The target was a C-C motif chemokine from Characiphysae: MTRLTGPALALLLLLTVSLFTQETSALACCRKYSKGVLDFSHIRGYSIQTVKTVCKIDAIIFHTKTGRNVCANPAQTWVMQSIQMLREKVKTMMKKNTKQ

The starting binder was a 66-residue minibinder: DPFAGMSKKETIERLIEEFENIRSFLRELLREESSSSMRRFIREMIKQSTMFISILRRLLEEVNNN

Structure prediction before any mutation:
Amino acid sequence: MTRLTGPALALLLLLTVSLFTQETSALACCRKYSKGVLDFSHIRGYSIQTVKTVCKIDAIIFHTKTGRNVCANPAQTWVMQSIQMLREKVKTMMKKNTKQ
Amino acid sequence: DPFAGMSKKETIERLIEEFENIRSFLRELLREESSSSMRRFIREMIKQSTMFISILRRLLEEVNNN
Repeated sequence: MTRLTGPALALLLLLTVSLFTQETSALACCRKYSKGVLDFSHIRGYSIQTVKTVCKIDAIIFHTKTGRNVCANPAQTWVMQSIQMLREKVKTMMKKNTKQ
Repeated sequence: DPFAGMSKKETIERLIEEFENIRSFLRELLREESSSSMRRFIREMIKQSTMFISILRRLLEEVNNN
């Protein structure tokens, strides 16, 4: 069941997941969504905001290469696609590393 | 396109399934991991997966109600 359960496997899988999720503490909430579609090449990662007492909307917070954060609507297809493309990018990088 | 030929409902369902599978695997890794820093990292990833799944489930409910 836990074949390939060593630290290397754990690190590879966590690297895959970590590009899709980041925890930020005392984060300021998105209160509205940014307009437009963010080019995938500018995205470094993302954080998840769920509806809470302080935060009134669900949002995906994309972290860009310039350090700017973009508040995105999780219901939009481009947002779902960007999250999955980040996941696939990590998978591809892991394949290249194992060959090298 | 990872979602080619899929409706919005099917896309949401696929993502829920994938992140539920990731979370299940992370829970198994947590049972085996003894490093306190790695355990903390795994717990954080489980939390983030849970948050995303909850958002997706709310979106799925909205699609089903329309």

The site combined a target helix bearing Met80, Gln81, Ile83, Gln84, Met85 and Arg87 with strand residues Tyr46, Ile48, Gln49, Ala59 and Ile60, and loop residues Thr50, Val51, Asp58, Pro74 and Ala75. The binder faced it with an N-terminal loop and two helices.

All structures and outcomes here were computed, and none was checked by experiment. Each mutant carried one substitution and was compared with the parent sequence, the best design up to that point.

## Mutant 1: Pro2 to Ala

Changing Pro2 to Ala in the binder's N-terminal loop gave a predicted loss. The proline had rested against target Gln84, and with alanine the binder could not be placed reliably. Proline restricts the backbone, so it may have steadied the loop as well as supplying contact surface.

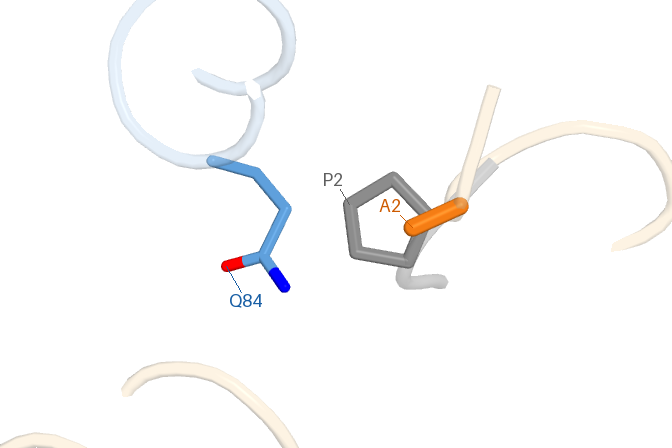
Pro2 to Ala beside target Gln84, with the old side chain in gray, the new one in orange and target residues in blue. Only one of the repeated predictions is pictured each time, with dashes for its possible hydrogen bonds; some don't hold up in repeat predictions, and the text doesn't count them.

## Mutant 2: Leu59 to Phe

With Leu59 changed to Phe in the binder's second helix, the mutant scored far below the parent sequence. Leucine had packed against target Pro74 and Ala75, whereas the mutant had no dependable binding mode. Phenylalanine is also hydrophobic, but its rigid ring was probably a poor shape for this loop.

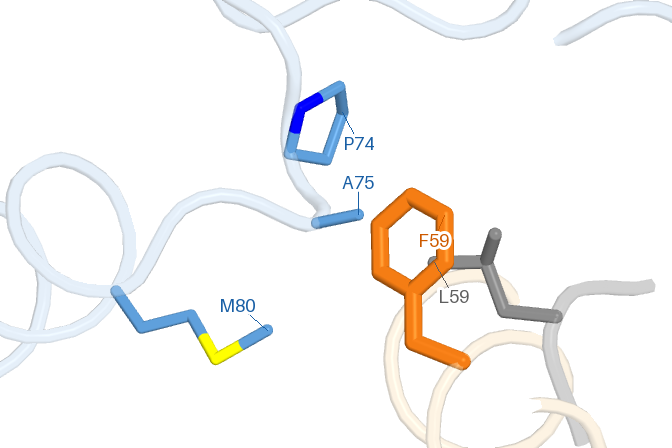
Leu59 to Phe, with target Pro74, Ala75 and Met80.

## Mutant 3: Leu59 to Gln

Substituting Gln for binder Leu59 made the modelled interface deteriorate sharply, and again the pose was uncertain. Glutamine is closer to leucine in size but would bring a polar amide to the nonpolar side chains of target Pro74 and Ala75. Together, the two mutants suggested that both shape and hydrophobicity mattered here.

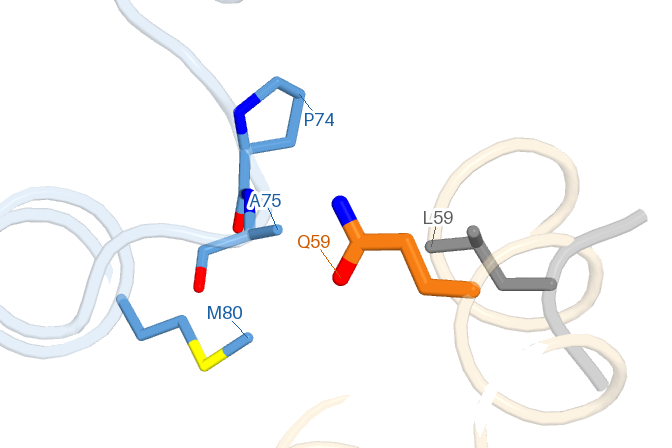
Leu59 to Gln near target Pro74, Ala75 and Met80.

## Mutant 4: Glu44 to Gln

Glu44 to Gln, in the binder's second helix, scored above the parent sequence and was kept. The glutamate had made no consistent target contact, and the glutamine only brushed target Phe20 and Thr21. Removing a negative charge near target Glu23 may have helped, but such faint contacts did not explain the gain.

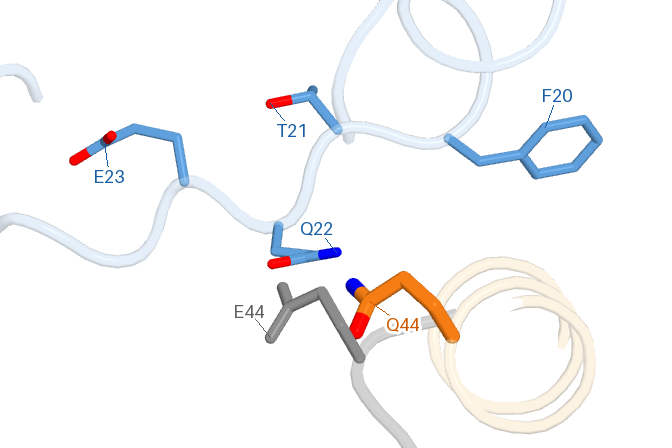
Glu44 to Gln, with target Phe20, Thr21, Gln22 and Glu23.

## Mutant 5: Glu18 to His

Changing Glu18 to His in the binder's first helix made it much less likely to bind, by the model. Despite lying near the like-charged target Glu88, the glutamate had hydrogen-bonded to target Gln84 and formed a salt bridge with target Arg87, against which it also packed. Histidine carries no negative charge to pair with arginine, which may be why no convincing complex emerged.

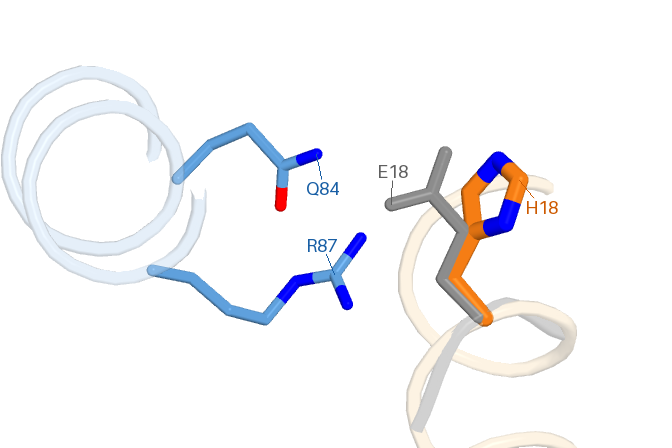
Glu18 to His, overlaid on the parent's pose beside target Gln84 and Arg87.

## Mutant 6: Leu15 to Val

A large predicted loss followed the change of binder Leu15 to Val. From the first helix, leucine had packed against target Met80 and Gln84; with valine, the binder's position was unresolved. Valine is shorter and less suited to helices, so it probably could not fill the same space.

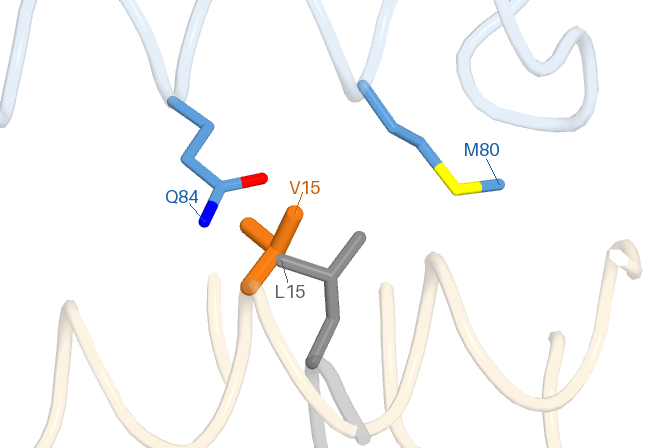
Leu15 to Val, facing target Met80 and Gln84.

## Mutant 7: Arg58 to Ile

The binder with Arg58 changed to Ile scored well below the parent sequence. This second-helix arginine had formed a salt bridge with target Asp58, and the mutant gave no trustworthy pose. A short hydrocarbon side chain would presumably leave that carboxylate without its partner.

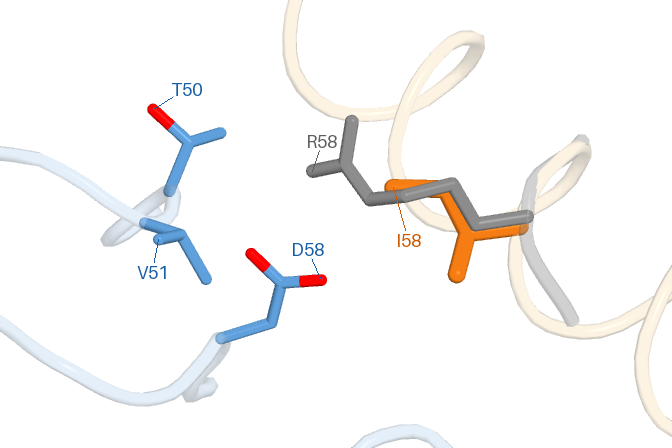
Arg58 to Ile, superimposed on the parent's pose with target Thr50, Val51 and Asp58.

## Mutant 8: Gln48 to Asn

When binder Gln48 was changed to Asn, the modelled interface deteriorated. Reaching from the second helix, glutamine had packed on target Ile48 and hydrogen-bonded to its backbone, while the mutant could not be docked with confidence. Asparagine has the same amide on a chain one carbon shorter, so reach was the likely problem.

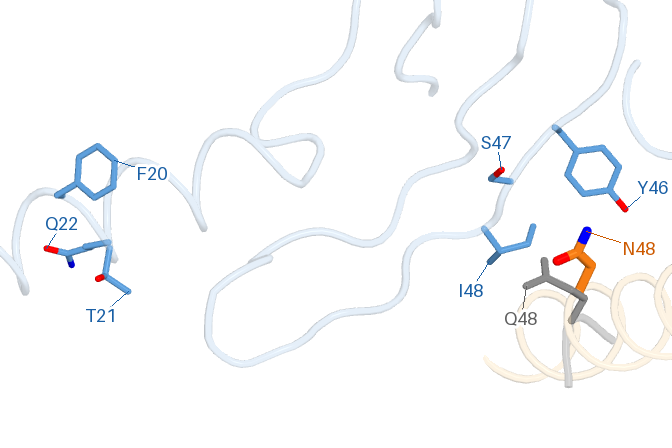
Gln48 to Asn among target Phe20, Thr21, Gln22, Tyr46, Ser47 and Ile48.

## Mutant 9: Phe52 to Tyr

Phe52 to Tyr, in the binder's second helix, brought a predicted gain and joined Gln44 in the parent sequence. Both rings packed against target Ile48, Ile60 and Ile83, a hydrophobic cluster spanning the strands and helix. The added hydroxyl showed no hydrogen bond to the target, although binder Arg58 gained one to target Thr50. A subtle adjustment of fit may have been responsible.

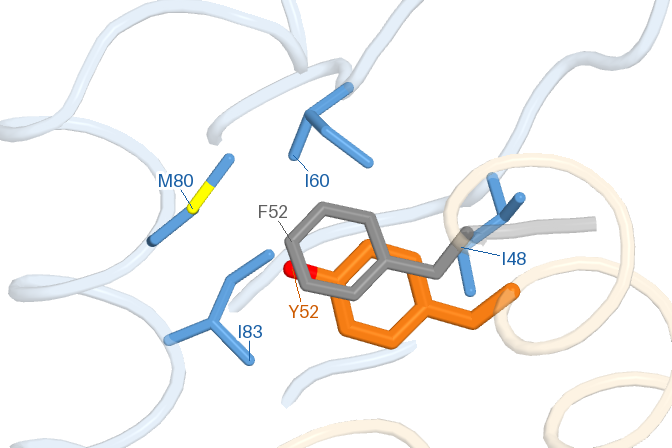
Phe52 to Tyr, with target Ile48, Ile60, Met80 and Ile83.

## Mutant 10: Leu26 to Met

Replacing Leu26 with Met in the binder's first helix produced a steep predicted loss. Leucine had only grazed target Leu14, yet the mutant lacked a reliable pose. So slight a contact did not account for this, and the more flexible methionine may instead have disturbed the binder's own packing.

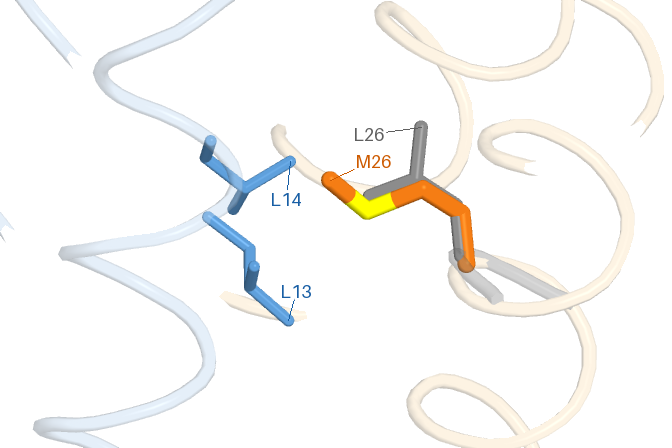
Leu26 to Met, laid onto the parent's pose near target Leu13 and Leu14.

## Mutant 11: Tyr52 to Gln

With binder Tyr52 changed to Gln, the design was far less likely to bind, by the model. The ring had covered target Ile48, Ile60 and Ile83, and without it no clear binding mode was found. Since phenylalanine and tyrosine both served here, the cluster appeared to need a broad nonpolar face, which glutamine lacks.

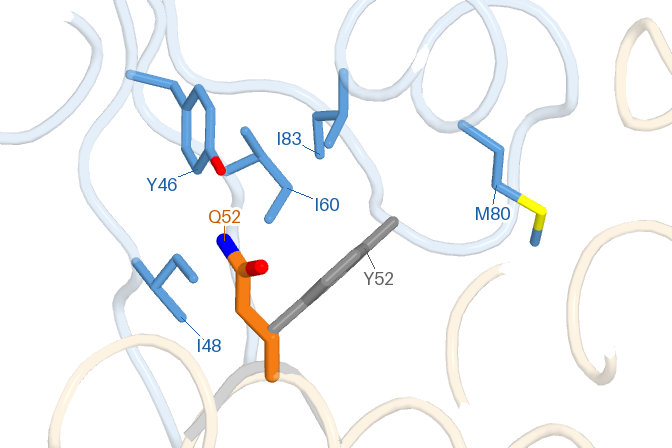
Tyr52 to Gln, overlaid on the parent's pose with target Tyr46, Ile48, Ile60, Met80 and Ile83.

## Mutant 12: Met45 to Lys

The modelled interface improved when Met45, in the binder's second helix, was changed to Lys, and the substitution was carried forward. Methionine had packed against target Leu14 and Ser18, whereas lysine made only glancing contact with target Thr16. The pose shifted, and binder Arg58 lost its hydrogen bond to target Thr50. These losses did not explain the gain, but they suggested that neither that bond nor the methionine's packing was essential.

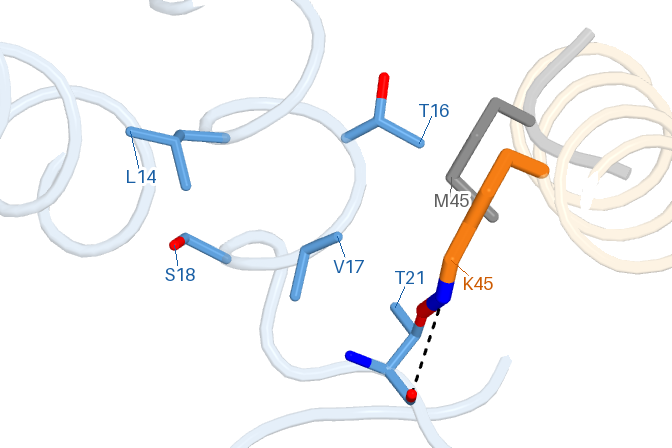
Met45 to Lys, with target Leu14, Thr16, Val17, Ser18 and Thr21.

## Mutant 13: Glu18 to Gln

Binder Glu18 to Gln scored far below the parent sequence. The glutamate had still engaged target Gln84 and Arg87, and the mutant's placement was doubtful. Glutamine keeps nearly the same shape and can hydrogen-bond, but cannot form a salt bridge. Taken with the histidine mutant, this pointed to negative charge as the important feature.

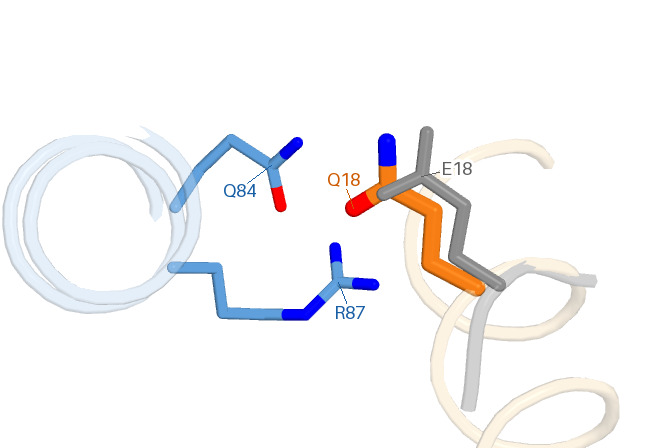
Glu18 to Gln, superimposed on the parent's pose next to target Gln84 and Arg87.

## Mutant 14: Lys8 to Leu

Changing Lys8 to Leu in the binder's first helix caused a large predicted loss. The lysine had donated a hydrogen bond to the backbone of target Ala75, which a leucine side chain cannot do. The mutant had no well-defined pose, suggesting that this bond helped position the helix.

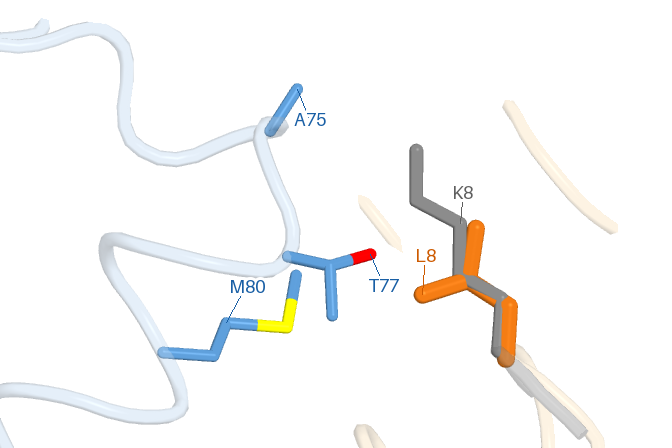
Lys8 to Leu, laid onto the parent's pose with target Ala75, Thr77 and Met80.

## Mutant 15: Leu15 to Met

The modelled interface deteriorated badly with binder Leu15 changed to Met. Leucine had sat against target Met80, while the mutant yielded no credible arrangement. Methionine is hydrophobic and long enough, but unbranched and flexible. Alongside the valine mutant, it implied that leucine's particular shape mattered.

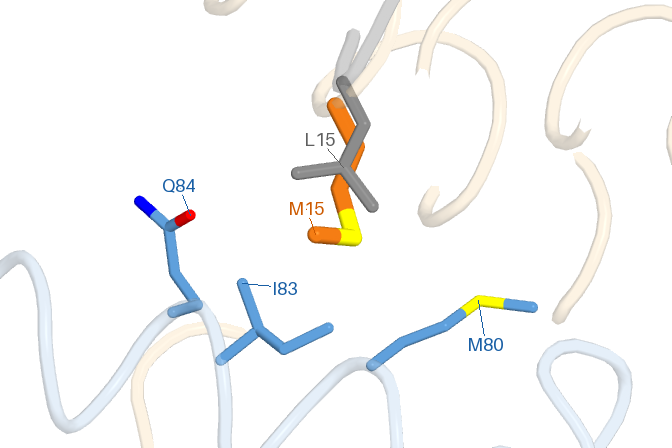
Leu15 to Met, facing target Met80, Ile83 and Gln84.

## Mutant 16: Leu29 to Trp

Leu29 to Trp, in the binder's first helix, left the design much less likely to bind, by the model. The leucine had scarcely met target Leu9, and the mutant could not be positioned with any certainty. The contacts offered little explanation, though the bulky indole may have crowded the binder's helices or the nearby target.

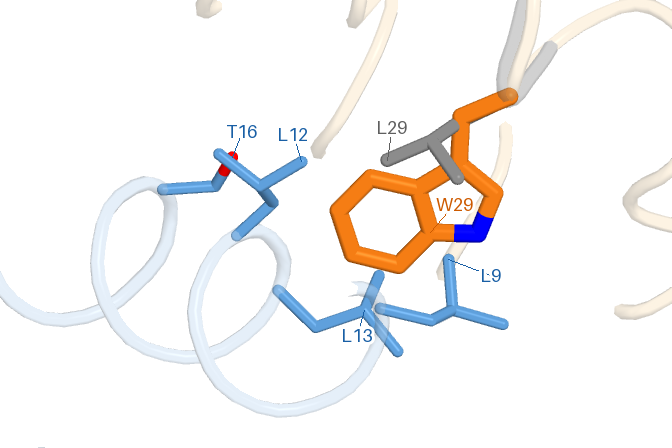
Leu29 to Trp, overlaid on the parent's pose with target Leu9, Leu12, Leu13 and Thr16.

## Mutant 17: Phe3 to Val

Substituting Val for Phe3 in the binder's N-terminal loop gave a heavy predicted loss. The ring had lain across target Met80, Gln81 and Gln84, and without it the complex was poorly defined. Valine was probably too small to span these neighboring turns of the target helix.

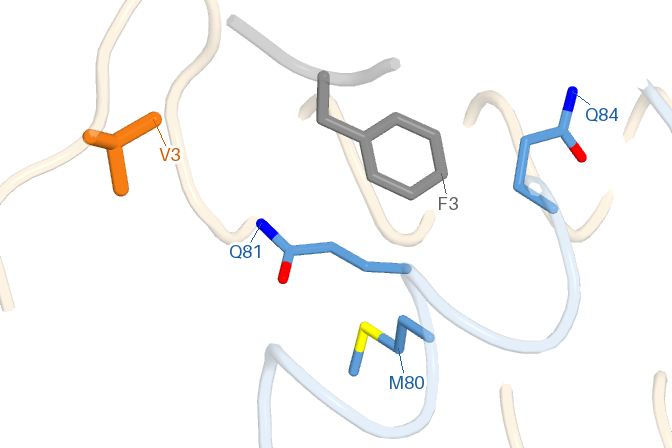
Phe3 to Val, superimposed on the parent's pose against target Met80, Gln81 and Gln84.

## Mutant 18: Gln48 to Lys

With binder Gln48 changed to Lys, the mutant scored above the parent sequence and replaced it. In this parent, glutamine had only skimmed target Gln22, Glu23 and Ile48. Lysine packed against target Tyr46 and Ile48 and hydrogen-bonded to the Tyr46 backbone, although binder Phe41 lost its packing on target Thr16. As the asparagine mutant had suggested, reaching this strand seemed to require a long side chain.

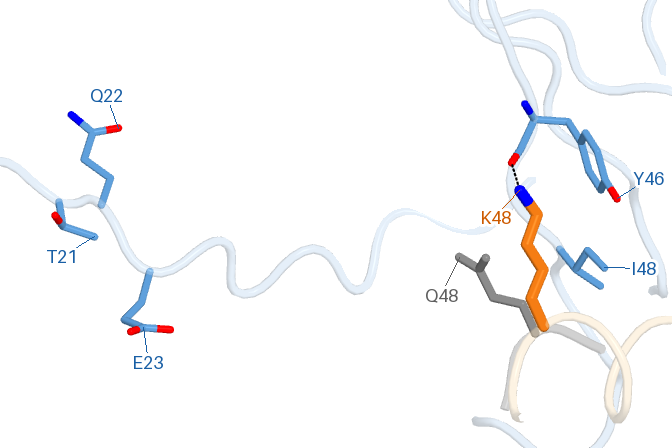
Gln48 to Lys, with target Thr21, Gln22, Glu23, Tyr46 and Ile48.

## The resulting design

The best design carried Glu44 to Gln, Met45 to Lys, Gln48 to Lys and Phe52 to Tyr, all in the second helix. It scored far above the starting binder, and its interface was modelled with confidence.

Its sequence was: DPFAGMSKKETIERLIEEFENIRSFLRELLREESSSSMRRFIRQKIKKSTMYISILRRLLEEVNNN

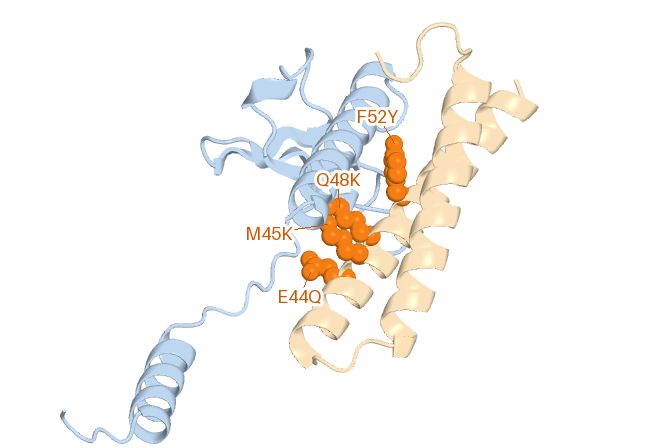
The whole final complex, with the target in pale blue, the binder in pale orange and the side chains that differ from the start as orange spheres.

## What the predictions favored

The predictions favored closely fitted nonpolar side chains on the binder: an aromatic ring at 52 against target Ile48, Ile60 and Ile83, Leu15 and Phe3 against target Met80, Pro2 against target Gln84, and Leu59 against target Pro74 and Ala75. Binder Thr11, Ile12, Phe19, Met51 and Ile55 added packing and Asp1 a hydrogen bond, but these were never varied.

Around that packing, the model preferred binder Glu18 opposite target Arg87, binder Arg58 opposite target Asp58, and long hydrogen-bond donors at binder positions 8 and 48 to reach the target backbone at Ala75 and Tyr46. Glutamine at binder position 44 and lysine at 45 were also favored, for less clear reasons.

The changes to avoid, by these predictions, were removing either salt bridge or the Lys8 donor, shortening binder residue 3, 15 or 48, replacing Pro2 with alanine, and putting glutamine on the hydrophobic patches. Even hydrophobic replacements for binder leucines 15, 26, 29 and 59 brought large predicted losses, so preserving chemical class was not enough.